The target was a response regulator transcription factor from Bacteroides.

Target sequence: MKILVIEDELATVRGSFELANLYAFDGNLQITFVVKSQDVNFQHMNEYAVVFVDISLANNSQMDGFSIMKKIHDEQPDILNKTIILTGNNKIEEKLQDQDVDFQKIKIVYKPASYKTIASVIKEKTERH

Starting nanobody (VHH), numbered sequentially along the chain: QVQLQESGGGLVQPGGSLRLSCAASGSVSGTLDMGWYRQAPGKQRELVAAIYPNGITRYADSVKGRFTISRDNAKNTVYLQMNSLKPEDTAVYYCTALDEEEEDLYWGQGTQVTVSS

Modelled complex:
């Protein structure tokens, strides 16, 4: 199962993602970390079961997280259902309402996120009941 | 604070074997998850193998049956026995320690493994 994580402060989250893999997925996740928006391969986004997008990418990236979400919506909208916003910003819901695209149904995970939370949201997006 | 020092890398022919060692020091306990990641040129660091404090192991599919991870908790040392090496195994190998409670990942400096004629 392939997971994409778009996050510029990789060291702050990688331990939690790797623990989620080991304890909840038996080490079977293939996690790709991308720290800059220009390194995201949008043409192959459908290969991922879950995509985490940090909204706060603007300083070191050509696109911020909102622009990434809009590009996903416009070019591969089926991926939006497997996309999770990763943010430390508690005002993100207001900023999402201001966008041209309705992102209000997208799952938000607030940092710092425990490995148990990460595992739970991955299962939520990939399991059917 | 955990410090990790790898050893045992080098140049080997296809089909050969190497044994990597990683000594952990600092505020280390036998409660850490220990492991090995690797990074080939132009690729991301990927999990190779992990060993829990209770001795349970995990392996990447690409190395199962060829690689064996083990640990000596008395020495705070983890080992990776790599057999039947292939050119695709060429990478920098990083020792890792994961603290489940703090969710911190520690990296060694890396040791180069090159599988080539």
């Amino acid at each position: 199962m392939k997971i994409l994580v778009i996050e510029d402060e990789l060291a702050t989250v990688r331990g939690s993602f790797e623990l989620a893999n080991l304890y909840a997925f038996d080490g079977n996740l293939q996690i790709t970390f991308v720290v800059k928006s220009q390194d995201v391969n949008f043409q192959h986004m459908n290969e991922y079961a879950v995509v985490f997008v940090d909204i706060s990418l603007a300083n070191n990236s050509q696109m911020d997280g909102f622009s990434i979400m809009k590009k996903i919506h416009d070019e591969q909208p089926d991926i939006l259902n497997k996309t999770i916003i990763l943010t430390g910003n508690n005002k993100i819901e207001e900023k999402l309402q201001d966008q041209d695209v309705d992102f209000q149904k997208i799952k938000i995970v607030y940092k710092p996120a425990s490995y148990k939370t990460i595992a739970s949201v991955i299962k939520e997006k990939t399991e059917r009941h | 604070q955990v410090q990790l020092q790898e050893s045992g890398g080098g140049l080997v022919q296809p089909g050969g074997s190497l044994r990597l060692s990683c000594a952990a020091s600092g505020s280390v306990s036998g409660t850490l998850d220990m492991g090995w990641y690797r990074q080939a040129p132009g690729k991301q660091r990927e999990l190779v193998a992990a060993i829990y404090p209770n001795g349970i192991t995990r392996y990447a599919d690409s190395v199962k049956g060829r690689f064996t991870i083990s640990r000596d908790n008395a020495k705070n040392t983890v080992y990776l026995q790599m057999n039947s090496l292939k050119p695709e195994d060429t990478a920098v190998y990083y020792c890792t320690a994961l603290d489940e409670e703090e969710e911190d990942l520690y990296w060694g400096q890396g040791t180069q493994v090159t599988v080539s004629s």

All structures and effects on binding were predicted computationally rather than measured.

Trial 1 mutated binder aspartate 33 to tyrosine (CDR1), tyrosine 52 to aspartate (CDR2) and leucine 98 to phenylalanine (CDR3). Against the starting design, the variant lost heavily on predicted affinity and was dropped. Asp33 had hydrogen-bonded to target Tyr23, Tyr52 had covered target Leu22 and Tyr23, and Leu98 had rested on Gly15, Glu18 and Leu19 of the same target helix. The variant could not be placed reliably, so crowding by the new rings and a misplaced charge remained only possible explanations.

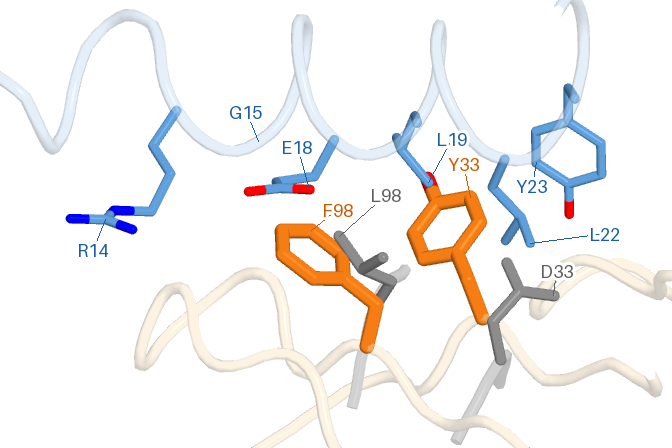
Leucine 98 to phenylalanine and aspartate 33 to tyrosine, with old side chains in gray, new ones in orange and target residues, including Leu19 and Tyr23, in blue. Throughout, dashed lines are the polar contacts of just the one model drawn; the description keeps to bonds found in a majority of the models.

Trial 2 assessed tyrosine 52 to valine with two CDR3 mutations, glutamate 100 to valine and leucine 105 to isoleucine; the binder was predicted to outperform the starting design and became the current lead. Both valines lay against target Tyr23, giving up hydrogen bonds to the target's Leu22 backbone and Tyr115. Ile105 kept the contact with target Arg14 and added Gly15. Binder Arg58 now met target Leu22 and took over the backbone hydrogen bond. Compact nonpolar side chains may have suited the Tyr23 ring, although no mutation was tested alone.

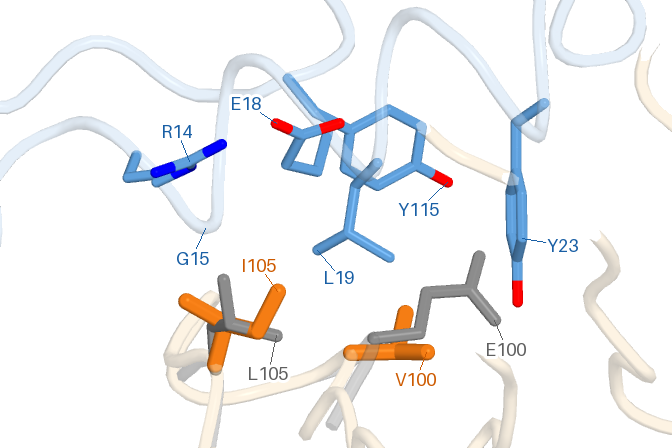
Glutamate 100 to valine and leucine 105 to isoleucine, with target Arg14, Gly15, Tyr23 and Tyr115.

In trial 3, the binder carrying aspartate 33 to valine and valine 52 to leucine surpassed the current lead in modelled binding, and both mutations were carried forward. Position 33 lost its hydrogen bond to target Tyr23, but both new side chains sat against that residue. Burying a carboxylate costs favorable interactions with water, so valine may have been easier to accommodate, while leucine may have covered the ring more fully.

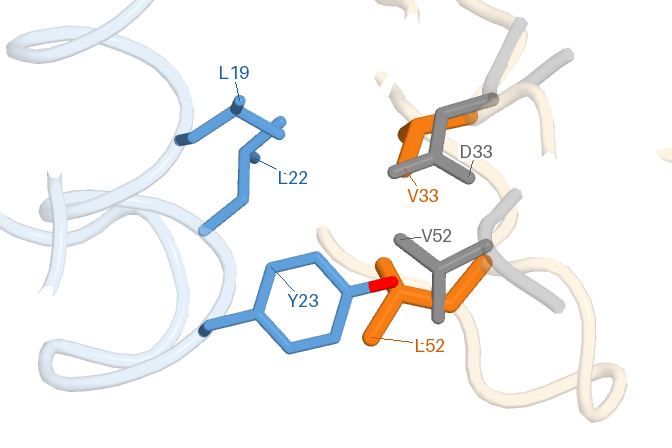
Aspartate 33 to valine and valine 52 to leucine, with target Leu19, Leu22 and Tyr23.

Trial 4 introduced leucine 32 to aspartate (CDR1), aspartate 99 to asparagine (CDR3) and isoleucine 105 to methionine. Predicted affinity held roughly level, and the current lead was kept. Position 32 had no lasting target contact in either form, and position 99 only grazed target Leu19. Met105 stayed against target Arg14 while exchanging Gly15 for Glu18, apparently an even trade.

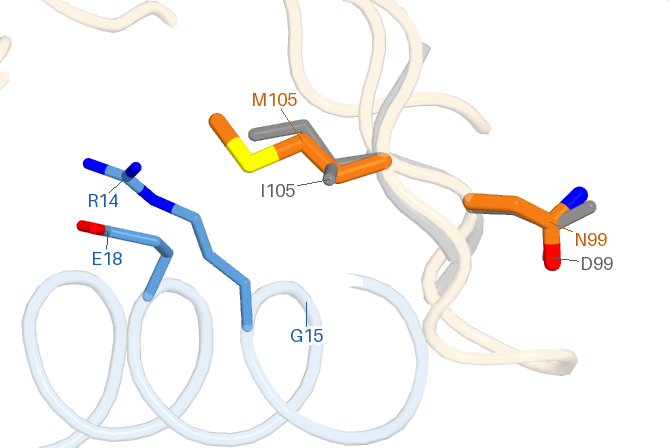
Isoleucine 105 to methionine and aspartate 99 to asparagine, with target Arg14, Gly15 and Glu18.

Trial 5 combined leucine 52 to phenylalanine, glutamate 103 to aspartate (CDR3) and isoleucine 105 to asparagine. Against the current lead, the variant lost by a wide margin on computed affinity. Glu103 had hydrogen-bonded to target Ser16 and the Tyr115 backbone while lying against target Leu19, Ser114 and Tyr115. The shorter aspartate might not have reached these partners, and the other mutations altered aliphatic side chains facing target Tyr23 and Arg14. No dependable binding geometry emerged to distinguish these possibilities.

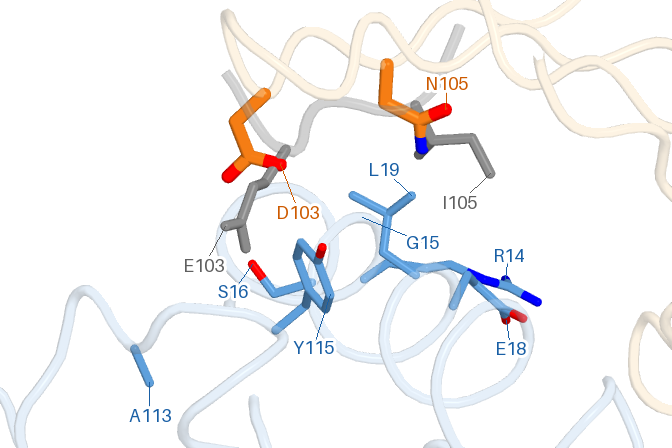
Glutamate 103 to aspartate and isoleucine 105 to asparagine, overlaid on the earlier design's pose, with target Arg14, Ser16 and Tyr115.

Trial 6 assessed isoleucine 56 to alanine (CDR2) and aspartate 99 to asparagine; the binder was predicted to perform like the current lead and was not adopted. Neither residue at position 56 engaged the target steadily, and position 99 again only brushed target Leu19. Removing bulk and charge at such peripheral sites probably cost little.

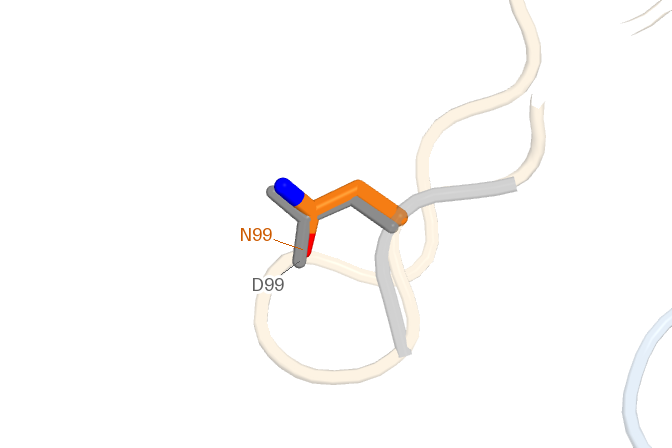
Aspartate 99 to asparagine, with no target residue near enough to be drawn.

In trial 7, the binder carrying leucine 52 to valine, proline 53 to isoleucine and arginine 58 to serine, all in CDR2, fell far short of the current lead in modelled binding. Arg58 had formed a salt bridge with Asp26 in a target loop and a hydrogen bond to the target Leu22 backbone, whereas serine scarcely reached either residue. Val52 only skimmed target Tyr23, and position 53 lost its faint contact there. The loop appeared to have loosened its hold at several points together.

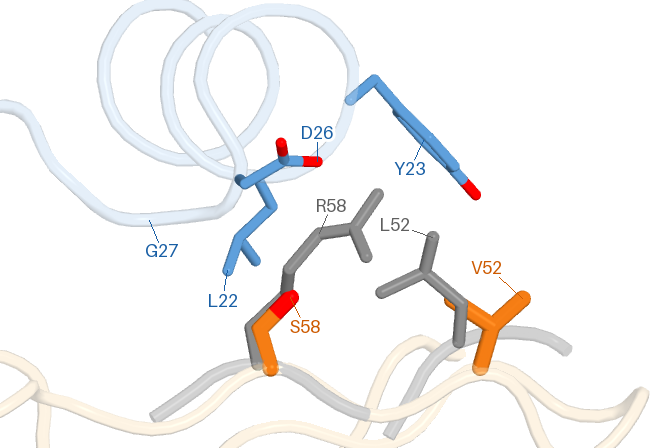
Arginine 58 to serine and leucine 52 to valine, with target Leu22, Tyr23 and Asp26.

Trial 8 introduced proline 53 to valine and arginine 58 to glutamate. As a result, predicted affinity dropped far below that of the current lead. Val53, like proline, made only glancing contact with target Tyr23. Glu58 lost the hydrogen bond to target Leu22 and put a negative charge beside target Asp26. Replacing a salt bridge with repulsion was the likeliest cause, although removing proline could also have made the loop more flexible.

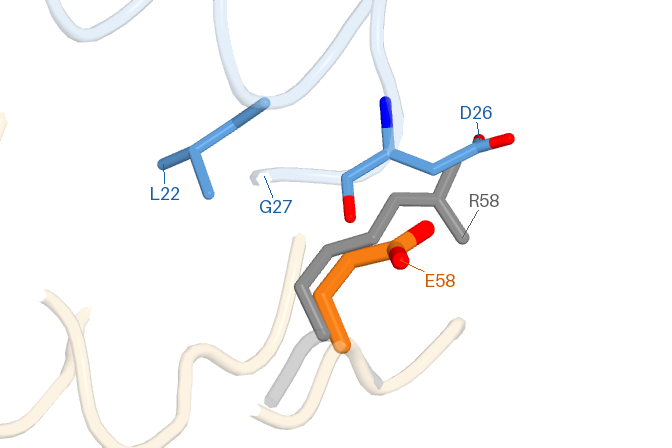
Arginine 58 to glutamate, with target Leu22, Asp26 and Gly27.

Trial 9 paired arginine 58 to threonine with leucine 98 to lysine. Against the current lead, the variant lost heavily on expected affinity. Its position on the target was too uncertain for new contacts to be assigned. Threonine could not have reproduced the salt bridge to target Asp26, and lysine may have been ill suited to the partly nonpolar patch at target Gly15 and Leu19, despite the neighboring Glu18.

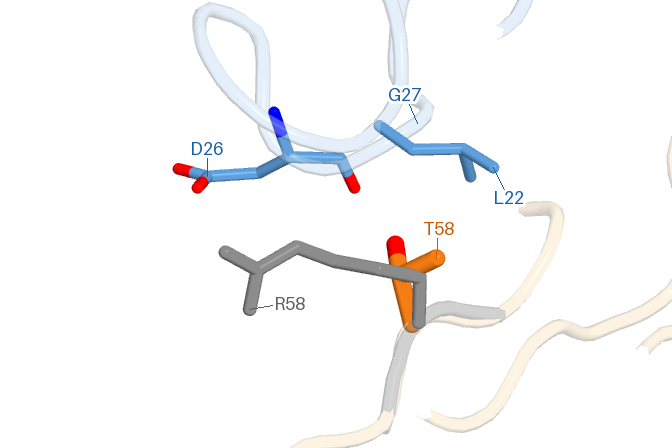
Arginine 58 to threonine, overlaid on the earlier design's pose, with target Leu22, Asp26 and Gly27.

Trial 10 assessed leucine 98 to tryptophan, glutamate 103 to tyrosine and isoleucine 105 to tyrosine; the binder was predicted to underperform the current lead severely. Trp98 kept target Glu18 and Leu19 but lost Gly15. Tyr103 met only target Ser114 and made none of the glutamate's hydrogen bonds, while Tyr105 left target Arg14 to lie on Gly15 and Leu19. Binder Val33 and Val100 gained contact with target Leu19, and Val100 with target Tyr115, but this nonpolar packing evidently did not compensate.

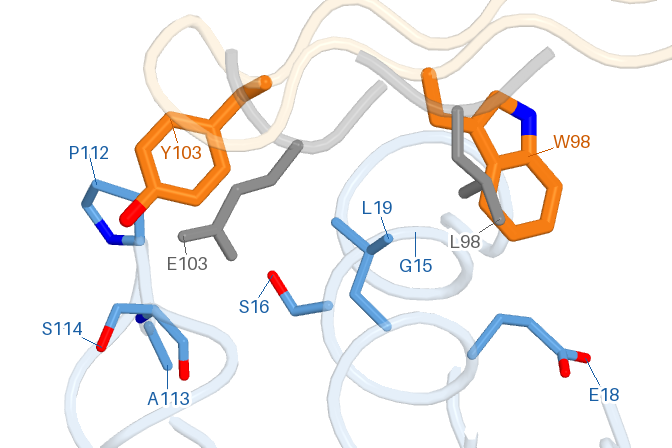
Glutamate 103 to tyrosine and leucine 98 to tryptophan, with target Gly15, Ser16, Glu18, Leu19 and Ser114.

In trial 11, the binder carrying asparagine 54 to serine, isoleucine 56 to alanine and threonine 57 to leucine roughly matched the current lead in modelled binding and did not replace it. None of these CDR2 positions made persistent contact with the target before or after mutation, which probably explained their tolerance of changes in size and polarity.

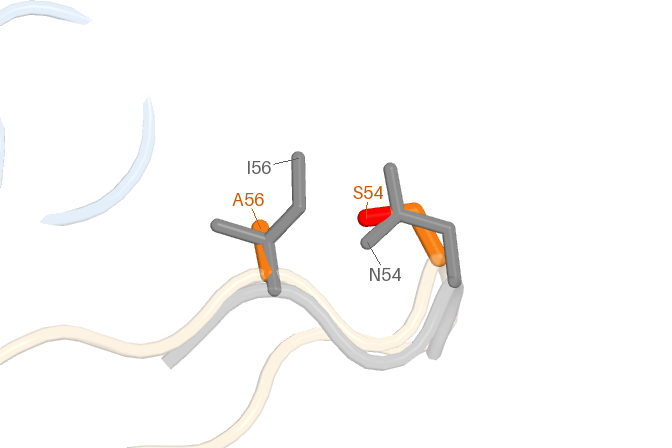
Asparagine 54 to serine and isoleucine 56 to alanine, with no target residue near enough to be drawn.

Trial 12 introduced proline 53 to valine, arginine 58 to phenylalanine and valine 100 to isoleucine. As a result, computed affinity decreased relative to the current lead. Ile100 preserved the contact with target Tyr23, while position 53 lost its marginal one. Phe58 still lay against target Leu22 and Asp26 but offered neither a salt bridge nor a hydrogen bond. The retained packing may explain why this loss was milder than those of the serine, glutamate and threonine variants.

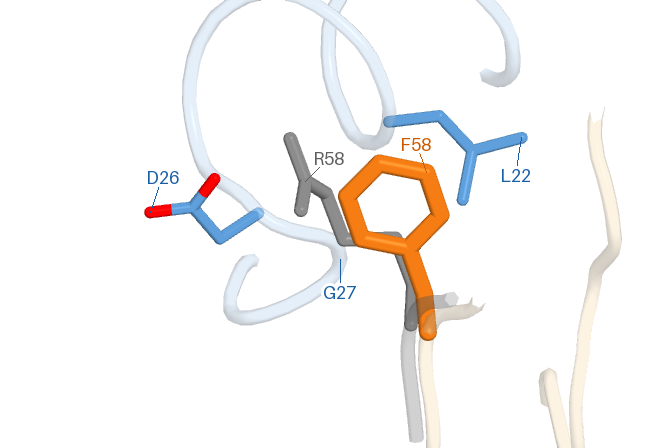
Arginine 58 to phenylalanine, with target Leu22, Asp26 and Gly27.

Trial 13 paired glutamate 103 to lysine with isoleucine 105 to tyrosine. Against the current lead, the variant was far behind on predicted affinity. Lys103 lacked the glutamate's hydrogen bonds and merely brushed target Ser16, Ala113 and Ser114. Tyr105 contacted target Arg14 and Glu18, but binder framework residue Trp107 lost its contact with Arg14. Both the inability of a lysine ammonium group to accept hydrogen bonds and the disturbed packing could have contributed.

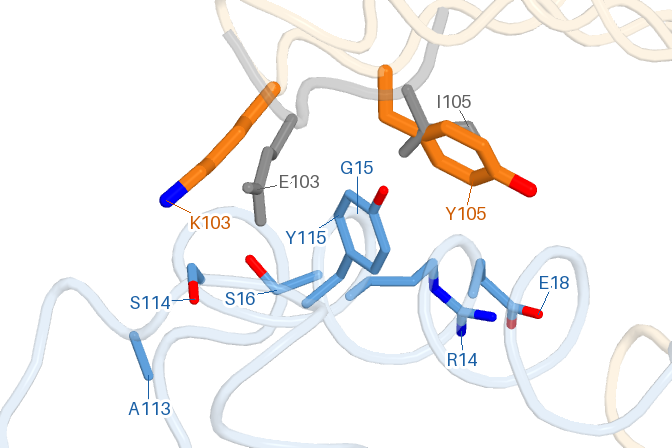
Glutamate 103 to lysine and isoleucine 105 to tyrosine, with target Arg14, Ser16, Glu18, Ser114 and Tyr115.

Trial 14 assessed threonine 31 to tyrosine (CDR1) and isoleucine 105 to methionine; the binder was expected to perform much like the current lead, which was retained. Even with the larger ring, position 31 found no stable partner on the target. Met105 again lay against target Arg14 and Glu18, suggesting that a flexible nonpolar chain could stand in for isoleucine.

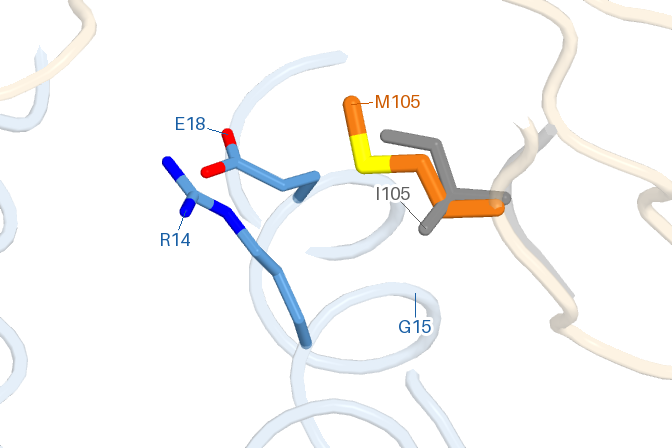
Isoleucine 105 to methionine, with target Arg14, Gly15 and Glu18.

In trial 15, the binder carrying proline 53 to phenylalanine and arginine 58 to tyrosine trailed the current lead by a large margin in modelled binding. Phe53 lost proline's slight contact with target Tyr23. Tyr58 kept the packing against target Leu22 and Asp26 and even the backbone hydrogen bond, but not the salt bridge. This pointed to a role for the charge, the proline or both. The contacts did not explain why the loss exceeded that of the Phe58 variant.

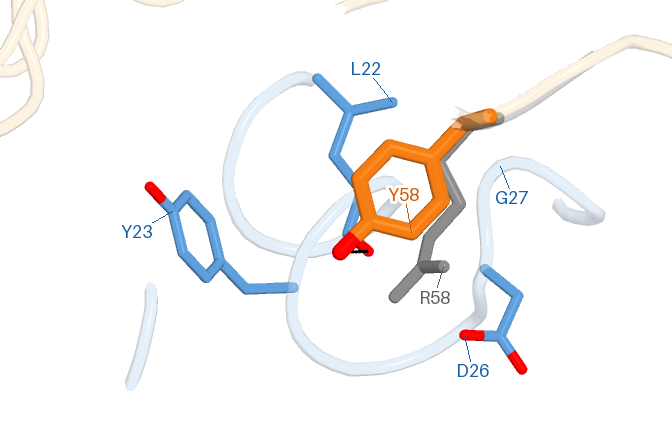
Arginine 58 to tyrosine, with target Leu22, Tyr23 and Asp26.

Trial 16 introduced aspartate 99 to serine and isoleucine 105 to methionine. Predicted affinity held near that of the current lead, and neither mutation was kept. Position 99 remained at the fringe of target Leu19, and Met105 again preserved the contact with target Arg14 while trading Gly15 for Glu18, consistent with the other methionine variants.

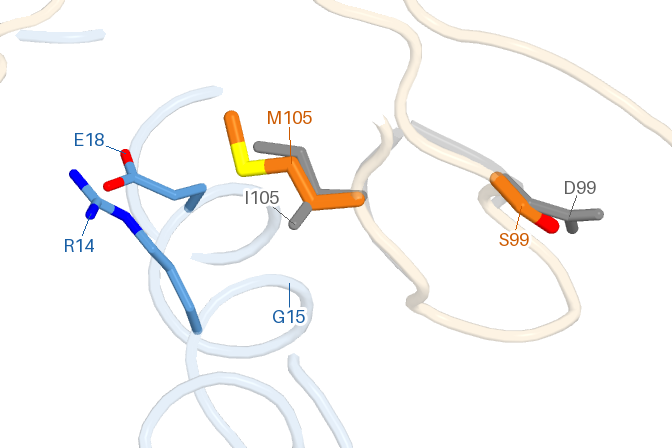
Isoleucine 105 to methionine and aspartate 99 to serine, with target Arg14, Gly15 and Glu18.

The best design overall was that of trial 3, which combined aspartate 33 to valine, tyrosine 52 to leucine, glutamate 100 to valine and leucine 105 to isoleucine. It was predicted to bind far better than the starting nanobody, and its interface was modelled with confidence.

Final sequence: QVQLQESGGGLVQPGGSLRLSCAASGSVSGTLVMGWYRQAPGKQRELVAAILPNGITRYADSVKGRFTISRDNAKNTVYLQMNSLKPEDTAVYYCTALDVEEEDIYWGQGTQVTVSS

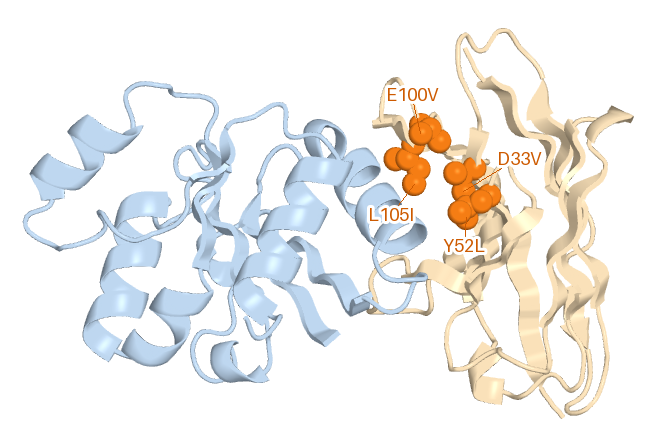
The whole final complex, with the target in pale blue, the binder in pale orange and side chains that differ from the start as orange spheres.

Taken together, the predictions favored a binder that covered the target helix from Arg14 to Tyr23 with aliphatic side chains: Val33, Leu52 and Val100 around target Tyr23, Leu98 over target Gly15, Glu18 and Leu19, and isoleucine or methionine at 105 against target Arg14. They also favored charged binder residues on either side, with Arg58 reaching target Asp26 and the Leu22 backbone, and Glu103 hydrogen-bonding to target Ser16 and the Tyr115 backbone. Binder residues that were never varied completed the interface. Tyr37, Gln44 and Arg45 hydrogen-bonded to target Glu18, Phe33 and Arg14, respectively, Leu47 and Ala50 met target Leu22, and Trp107 lay against target Arg14.

The predictions argued against replacing binder Arg58, Leu98 or Glu103, and against introducing aromatic rings or new charges at the aliphatic positions, although all such changes were tested alongside others. Binder Pro53 was only ever mutated with Arg58, so its own role remained unresolved. The mutations tried at binder positions 31, 32, 54, 56, 57 and 99, which had little or no target contact, brought no clear predicted gain or loss.